The target was a DUF7402 domain-containing protein from the PVC group.

Target sequence: MKKFILISIGLLSLVNIYASDSTYRNVALNPKAGDGSYPQATTNSQYNDTTFAANNAINGQTSNIGYGKTMPSWGPHKRNDLWFKIDFGKEVEIDKAIIWVRAKFKPFAKIDHDSYFKSGVMEFSDGSKHSFTLDRTADAQELKFPKQKTKWVKFTKLVPNKNLWCGFTEVQIWGE

Starting antibody Fv, numbered sequentially along each chain: VH: EVQLVESGGGLVQPKGSLKLSCAASGFTFSKYSMNWVRQAPGKGLEWVARISKLGGEIVTYYADSVKDRFTISRDDSQSMLYLQMNNLKTEDTAMYYCVRGDLPYWGQGTSVTVSS VL: DIQMTQSPASLSASVGETVTITCRASGNIYIFVAWFQQKQGKSPQLLVYNALFLEDGVPSRFSGSGSGTQYSLKINSLQPEDFGSYYCQHDGESSLTFGGGTKLEIK

Folding the sequences together gives this model.
């Protein structure tokens, strides 16, 4: 059975409603992340329990705007052994990540925190791994990989572009 | 409502021991790092100890002034923070505050007096 | 370890005046500074976090500023309830560091 959903925005043609089937989605999204519900993001380092906490990277905010108590990103202390993990709370089948790095982050007018992870490894719950690289951009970056089942994705071996503060603004994991 | 309530303070002789408690409510206690901060009479604020969970493990940190004498611990199932204070000195006399790791929430404090 | 040097240690001012309290860090702390107010006999209250941002409920006459190693708390148009002690604070990975404090007294 093939689903067919077409929506065109702003025209009389079919509106581009997400034509993904009703189950293909960002399975990492949790707008209330941090309240104990799944998905959950965890890490071995973050600035504190609220500011730049790991869960800030799965709440749906993809820009470096909106400075406050809950910053729009995960922001760890500087370490060689950083990891960032998304636990879906169930087994999902996934084939794509979309990442926003903390590029062009200027919380203060003249301070440039344009440090980001230029490479790393995604690890999956069955022990498989996928290496990736990222560019210096605030735009979405897609990482496609072979479809697989997993209960979590762990980002490891994260290499910063500079010996400065890094982070993820948002991490999406697409699947069903 | 976030609440932090300290107890267990009192008068103690030098070289004595005392165990402070902090009962937490109104938030998911196990999510947060916790601190003890003290204030000697008429003096400023001094950090004492921190306890966190990072990477699934308990990690503790101490100020040099209390290292090897004080032990911070927590019971996440009961939402309790503790400070075991051994070999107390007169300079440990202070109000002791329980503080959540992101800092907006402080208890009212419990008073410790170390006097011969 | 980062050391926080707060000045002045005490300050006398009149209602309606504007005052500035400063902290200098021994190394770059990248905005990771908080400011606390403590009224006599009370627990400290968070005023400013991450150098610039007011805690909810804090009057707009308070403002934080700074970068690198130099940070300031400014109080415009002092009110009677603003007198008390003020502390800057840095949250490091392994420890917290407080400045020595500033006692703000009515002139």
């Amino acid at each position: 059975m093939k689903k067919f959903i077409l929506i065109s925005i702003g025209l009389l043609s079919l509106v581009n409603i997400y034509a993904s089937d009703s189950t293909y989605r960002n399975v990492a999204l949790n707008p209330k992340a941090g309240d104990g519900s799944y998905p959950q993001a965890t890490t071995n380092s973050q600035y504190n329990d609220t500011t730049f906490a790991a869960n800030n990277a799965i709440n749906g905010q993809t820009s470096n705007i909106g400075y406050g108590k809950t910053m729009p990103s995960w922001g760890p202390h500087k370490r060689n052994d950083l990891w960032f993990k998304i636990d879906f709370g169930k087994e999902v089948e996934i084939d794509k990540a979309i990442i926003w790095v903390r590029a062009k982050f200027k919380p203060f007018a003249k301070i440039d925190h344009d440090s980001y992870f230029k490479s790393g490894v995604m690890e999956f719950s069955d022990g498989s791994k996928h290496s990736f690289t990222l560019d210096r951009t605030a735009d979405a970056q897609e990482l496609k990989f072979p479809k697989q089942k997993t209960k979590w994705v762990k980002f490891t071996k994260l290499v910063p572009n500079k010996n400065l503060w890094c982070g993820f603004t948002e991490v999406q994991i697409w699947g069903e | 409502e976030v609440q932090l309530v300290e107890s267990g303070g009192g008068l103690v002789q030098p070289k004595g021991s005392l165990k402070l408690s902090c009962a937490a409510s109104g938030f998911t206690f196990s999510k947060y790092s916790m601190n003890w901060v003290r204030q000697a009479p008429g003096k400023g604020l001094e950090w004492v100890a921190r306890i966190s969970k990072l990477g699934g493990e308990i990690v503790t940190y101490y100020a040099d002034s209390v290292k090897d004498r004080f032990t911070i611990s927590r019971d996440d199932s009961q939402s309790m923070l503790y400070l075991q204070m051994n070999n107390l000195k007169t300079e440990d006399t202070a109000m002791y505050y329980c503080v959540r790791g992101d800092l907006p929430y402080w208890g009212q404090g419990t008073s410790v007096t170390v006097s011969s | 370890d980062i050391q926080m040097t707060q000045s002045p240690a005490s300050l006398s001012a009149s209602v309606g005046e504007t005052v500035t309290i400063t902290c200098r860090a021994s190394g770059n702390i990248y905005i990771f500074v908080a400011w606390f107010q403590q009224k006599q006999g009370k627990s400290p209250q968070l005023l400013v976090y991450n150098a610039l941002f007011l805690e909810d409920g804090v009057p707009s006459r308070f403002s934080g500023s700074g970068s690198g190693t130099q940070y300031s708390l400014k109080i415009n148009s002092l009110q009677p309830e603003d007198f008390g002690s003020y502390y800057c604070q840095h949250d490091g990975e392994s420890s917290l560091t407080f400045g020595g404090g500033t006692k703000l007294e009515i002139k």

All structures and outcomes here were predicted by a model, and none was measured experimentally.

## Mutant 1: light 52

Isoleucine went in place of light Leu52, a CDR-L2 residue resting against target Phe108. The mutant ranked about level with the parent sequence, which was retained. Isoleucine met the same ring, suggesting that either branched hydrocarbon suited it.

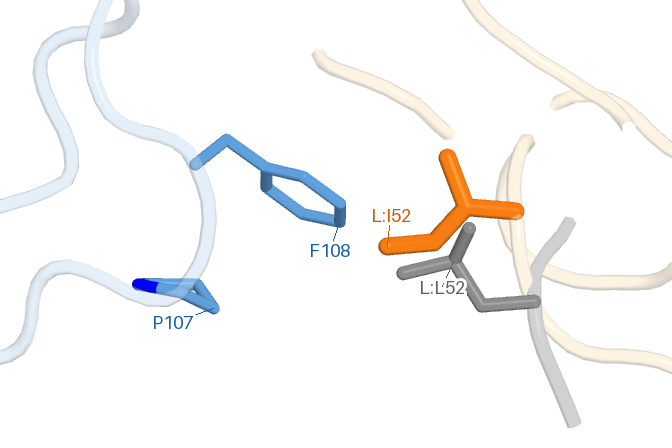
Light Leu52 to isoleucine near target Pro107 and Phe108, with the old side chain gray, the new one orange and target residues blue. Here and below, any dashes link polar atoms that lie close in one sampled model; only those that persist from model to model count as bonds in the text.

## Mutant 2: light 49

This mutant had asparagine in place of light Tyr49, a framework residue that lay against target Lys69 and hydrogen-bonded to its backbone. Predicted affinity was far higher, and this became the parent sequence.

Asn49 made no lasting target contact. Elsewhere, light Tyr30 gained a hydrogen bond to target His113, light Glu93 gained one to target Ser45, and heavy Tyr32 reached target Thr50. Removing the bulky ring may have let the antibody settle better.

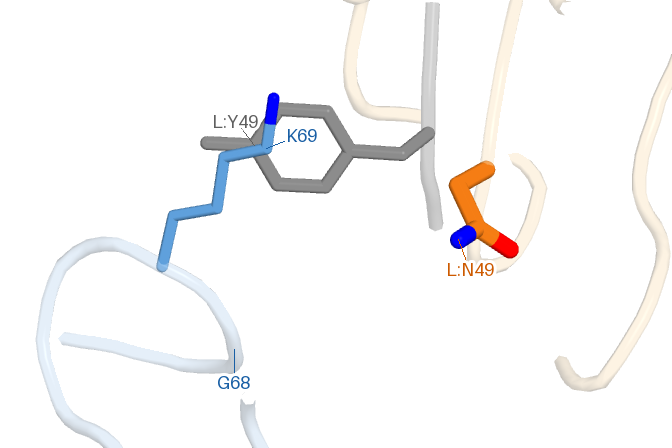
Light Tyr49 to asparagine, beside target Gly68 and Lys69.

## Mutant 3: heavy 54 and light 33, 49, 93

The edits were asparagine in place of heavy Leu54, leucine in place of light Val33, tyrosine in place of light Asn49, and aspartate in place of light Glu93. Leu54 had touched target Gln46, while Val33 and Asn49 had no stable contacts. Glu93, in CDR-L3, had hydrogen-bonded to target Ser45, leaned on His77 and formed a salt bridge with Arg79.

The mutant ranked far lower and was dropped. No reliable pose emerged. Restoring Tyr49 plausibly hurt, but no edit could be singled out.

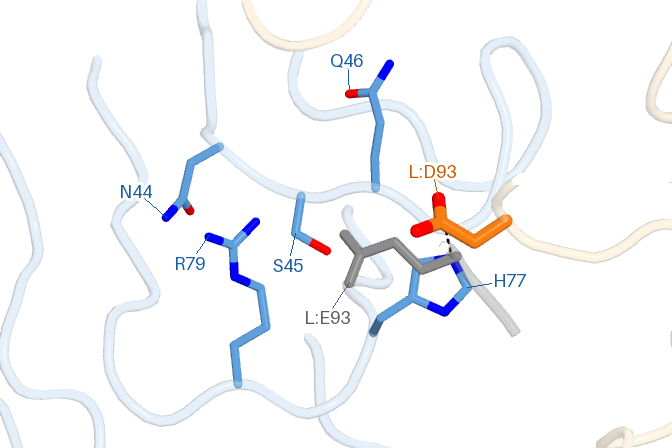
Light Glu93 to aspartate, with target Asn44, Ser45, Gln46, His77 and Arg79.

## Mutant 4: heavy 54, 101, 103 and light 93

The heavy chain took glutamine in place of Leu54, serine in place of Gly101 and proline in place of Leu103, alongside aspartate in place of light Glu93. Leu54 and Glu93 had the contacts just described; the two CDR-H3 residues had no steady ones.

The modelled interaction got much weaker, so the parent sequence stayed. The pose was again uncertain. Aspartate might have been too short to reach target Arg79, although it was never tested alone.

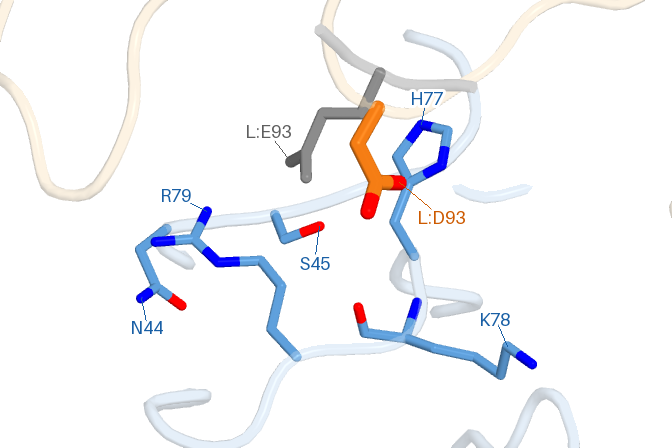
Light Glu93 to aspartate, overlaid on the parent sequence's pose, with target Asn44, Ser45, His77, Lys78 and Arg79.

## Mutant 5: light 91

Proline went in place of light Asp91, which sat in CDR-L3 against target Tyr47. The edit was predicted to destabilize the complex greatly and was discarded. Proline only grazed target Tyr47 and His77. It restricts the backbone and lacks an amide hydrogen, so it may have strained the loop.

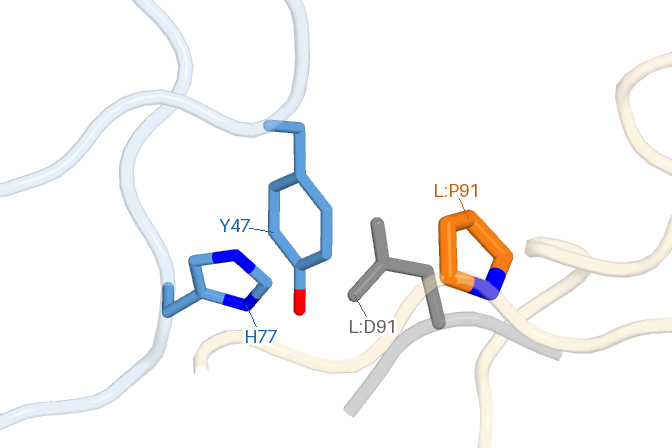
Light Asp91 to proline, near target Tyr47 and His77.

## Mutant 6: light 30

Here glycine stood in place of light Tyr30, whose ring in CDR-L1 had contacted target Ile111, His113 and Trp165 and hydrogen-bonded to His113. The mutant ranked higher and became the parent sequence.

Glycine only brushed target His113 and Trp165, but light Ile31 and Phe32 now packed against His113, and the Ile31 backbone hydrogen-bonded to it. Losing the side chain probably let the loop approach more closely.

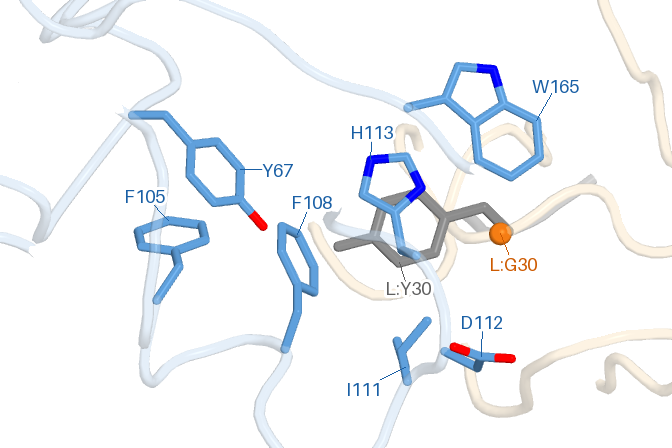
Light Tyr30 to glycine, among target residues including Ile111, Asp112, His113 and Trp165.

## Mutant 7: light 91

Proline in place of light Asp91, still a neighbor of target Tyr47, was now tried with Gly30 present. Predicted affinity was lower, and the edit was not kept. Proline did pack against Tyr47 this time, but light Glu93 lost its hydrogen bond to target Ser45. Both proline results were consistent with a loop that tolerated this backbone restriction poorly.

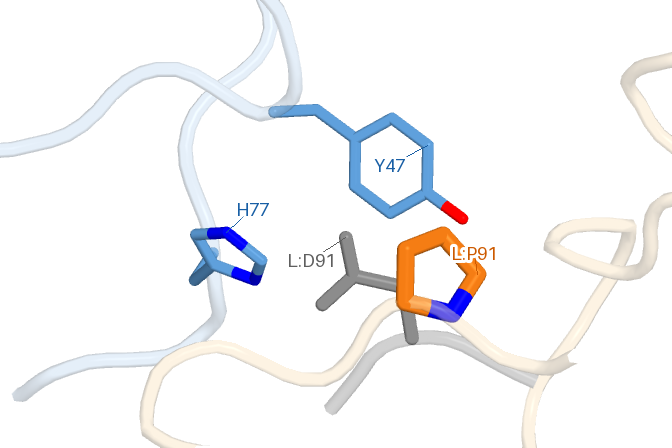
Light Asp91 to proline in the Gly30 background, with target Tyr47 and His77.

## Mutant 8: heavy 57, 103 and light 50, 56

This mutant combined lysine in place of heavy Glu57, methionine in place of heavy Leu103, leucine in place of light Asn50, and glutamate in place of light Asp56. Neither heavy residue had a persistent target contact. In CDR-L2, Asn50 had touched target Phe52, and Asp56 had formed a salt bridge with target Lys69.

Together the edits were predicted to stabilize the complex, and all four were carried forward. Leu50 reached both target Tyr47 and Phe52, while the other new residues made no steady contacts, so the salt bridge disappeared. Light Gly68 gained a backbone-to-backbone hydrogen bond with target Lys110. A nonpolar leucine against two aromatic rings offered a plausible explanation, though its contribution was not isolated.

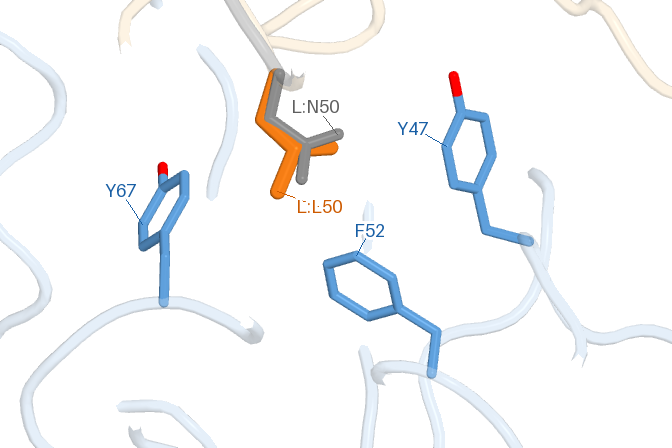
Light Asn50 to leucine, with target Tyr47, Phe52 and Tyr67.

## Mutant 9: light 30

Serine went in place of light Gly30, which had skimmed target Ile111, Asp112, His113 and Trp165. The modelled interaction got weaker, and glycine stayed.

Serine packed against Trp165, but light Asn28 lost both its contact with that ring and its hydrogen bond to the target Asp112 backbone. The backbone hydrogen bond from light Ile31 to target His113 also vanished. Even a small side chain apparently disturbed the loop's fit.

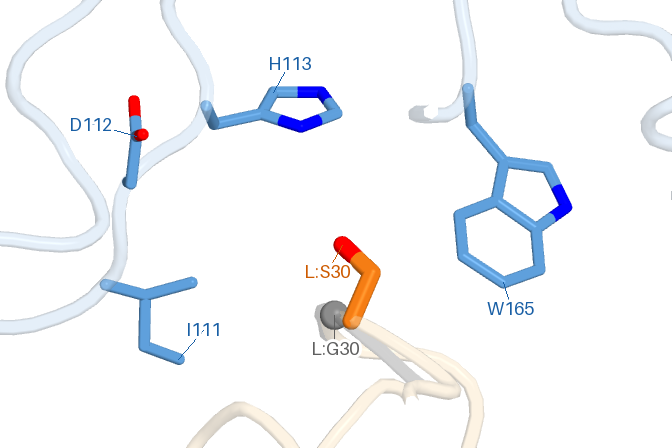
Light Gly30 to serine, with target Ile111, Asp112, His113 and Trp165.

## Mutant 10: light 30, 32, 53, 93

The light chain received tyrosine in place of Gly30, methionine in place of Phe32, glutamate in place of Phe53, and histidine in place of Glu93. Gly30 had lain lightly on the target around His113. Phe32 had contacted target Tyr47, His113 and Trp165, Phe53 target Tyr67, and Glu93 target Ser45, His77 and Arg79.

Predicted affinity fell sharply, and the mutant was set aside. Without a dependable pose, the cause remained unclear, but the edits had removed two aromatic rings and the acidic partner of Arg79 while returning bulk to position 30.

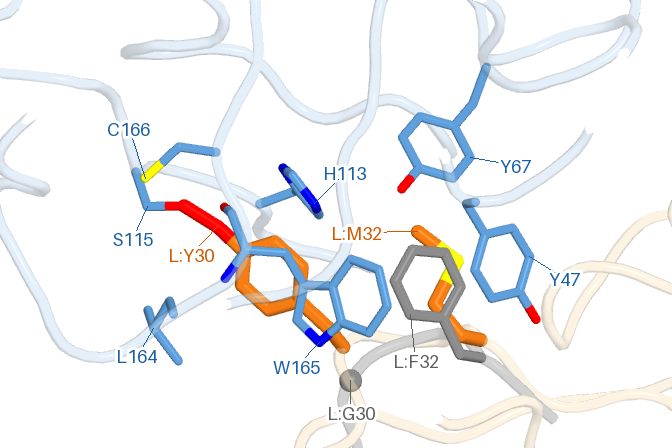
Light Gly30 to tyrosine and Phe32 to methionine, among target residues including Tyr47, His113 and Trp165.

## Mutant 11: heavy 33, 54 and light 32, 54

Lysine in place of heavy Ser33 and tyrosine in place of heavy Leu54 accompanied methionine in place of light Phe32 and phenylalanine in place of light Leu54. Ser33 had hydrogen-bonded to target Asp49 through backbone and side chain, and heavy Leu54 had touched target Asn44 and Gln46. Phe32 had its aromatic neighbors; light Leu54 had no steady partner.

This mutant ranked far below the parent sequence and went no further. Lys33 bonded to the target Tyr47 backbone instead of Asp49, and Met32 met target Tyr47 and Phe52 but left His113 and Trp165. Heavy Tyr54 touched target Asn44 and Ser45, and the light Phe54 backbone bonded to target Lys69. These contacts apparently could not offset the losses, which included the hydrogen bonds of light Asn28 and Gly68.

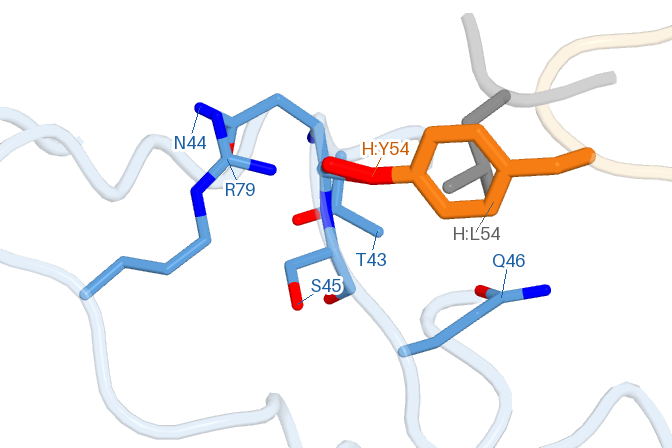
Heavy Leu54 to tyrosine, with target Thr43, Asn44, Ser45, Gln46 and Arg79.

## Mutant 12: heavy 54 and light 30, 32, 91

The edits put histidine in place of heavy Leu54, isoleucine in place of light Gly30, leucine in place of light Phe32, and asparagine in place of light Asp91. Leu54 had rested on target Asn44 and Gln46, Gly30 and Phe32 near target His113 and Trp165, and both Phe32 and Asp91 on target Tyr47.

A large destabilization was predicted, leaving the parent sequence unchanged. His54 hydrogen-bonded to the target Asn44 backbone, Leu32 and Asn91 hydrogen-bonded to target Tyr47, and Ile30 touched target Leu164 and Trp165. Yet light Asn28 and Ile31 lost the same interactions as with Ser30, suggesting that CDR-L1 had again been displaced.

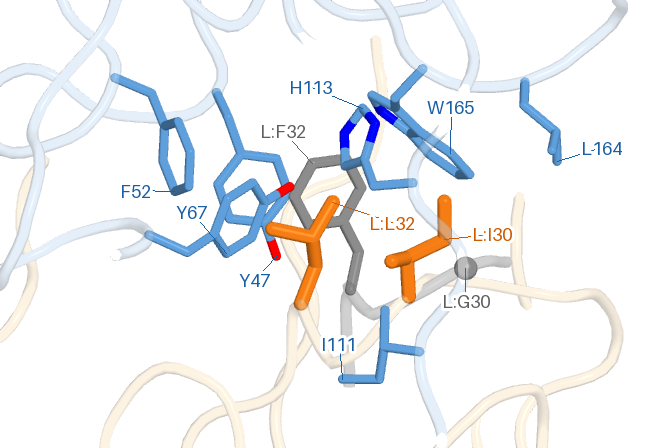
Light Phe32 to leucine and Gly30 to isoleucine, among target residues including Tyr47, His113, Leu164 and Trp165.

## Mutant 13: light 32

Methionine in place of light Phe32 was tested alone, removing the ring that met target Tyr47, His113 and Trp165. The mutant ranked lower and was not adopted.

Methionine kept Tyr47 and Trp165 but missed His113. Light Asn28 lost its hold on target Asp112 and Trp165, and heavy Ser33 lost its side-chain hydrogen bond to target Asp49. A flat, rigid ring probably filled this aromatic site better than a flexible chain.

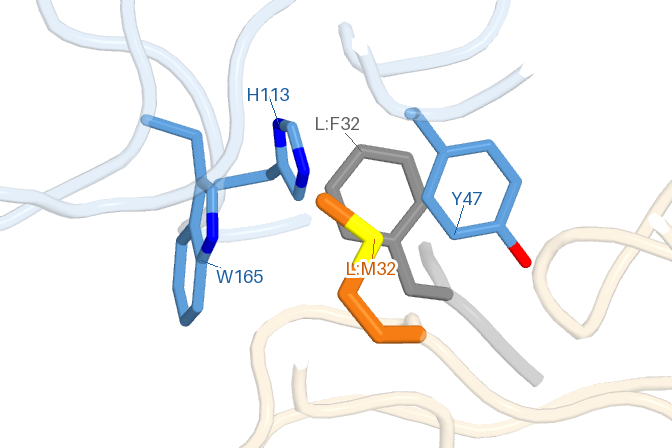
Light Phe32 to methionine, with target Tyr47, His113 and Trp165.

## Mutant 14: light 93

Tyrosine went in place of light Glu93, the partner of target Ser45, His77 and Arg79. The modelled interaction weakened, so glutamate was retained. Tyrosine lay against His77 and Arg79 and hydrogen-bonded to the arginine, but the salt bridge and the Ser45 bond were gone. A neutral hydroxyl was probably a poor substitute for a carboxylate beside that positive charge.

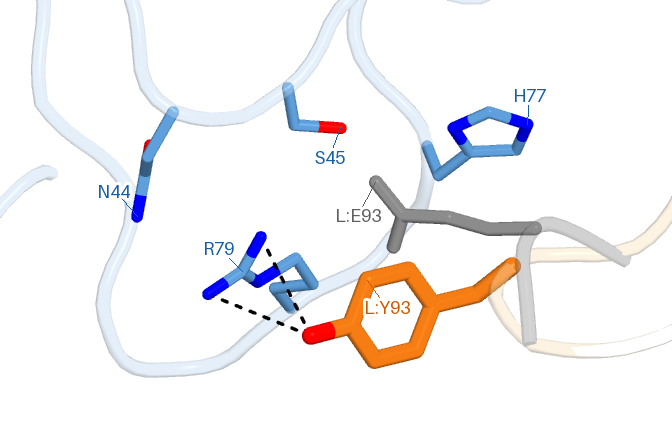
Light Glu93 to tyrosine, with target Asn44, Ser45, His77 and Arg79.

## What the predictions favored

Mutant 8 was the best design overall, ranking far higher than the start, with a confidently modelled interface. It carried heavy Lys57 and Met103 and light Gly30, Asn49, Leu50 and Glu56.

Final sequence: VH: EVQLVESGGGLVQPKGSLKLSCAASGFTFSKYSMNWVRQAPGKGLEWVARISKLGGKIVTYYADSVKDRFTISRDDSQSMLYLQMNNLKTEDTAMYYCVRGDMPYWGQGTSVTVSS VL: DIQMTQSPASLSASVGETVTITCRASGNIGIFVAWFQQKQGKSPQLLVNLALFLEEGVPSRFSGSGSGTQYSLKINSLQPEDFGSYYCQHDGESSLTFGGGTKLEIK

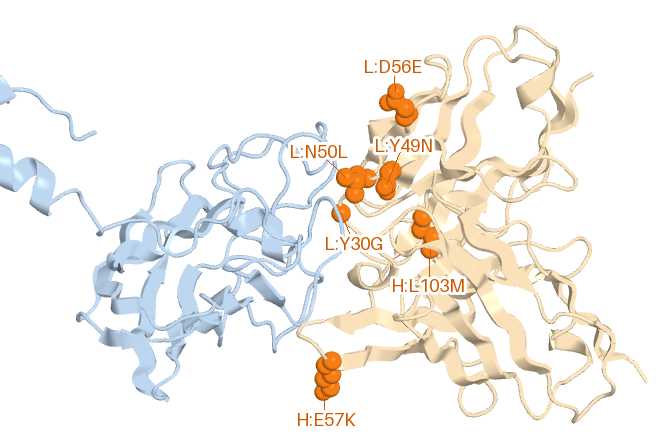
The final complex, with the target pale blue, the binder pale orange and side chains that differ from the start as orange spheres.

The predictions favored nonpolar side chains against the target's rings. Light Phe32 met target Tyr47, His113 and Trp165, while leucine or isoleucine at light 52 served for target Phe108. Light Leu50 against target Tyr47 and Phe52, and light Phe53 against target Tyr67, fitted this pattern without being tested alone.

They also favored less bulk at two light positions: asparagine over tyrosine at 49, and glycine at 30, which apparently let light Asn28 and Ile31 hydrogen-bond to target Asp112 and His113. Among polar contacts, they favored light Glu93 facing target Ser45 and Arg79. The best design also retained heavy Ser33 on target Asp49 and heavy Leu54 on target Asn44 and Gln46, although those positions were only ever changed in combinations.

The predictions argued against a side chain at light 30, proline at light 91, and giving up the ring at light 32 or the negative charge at light 93.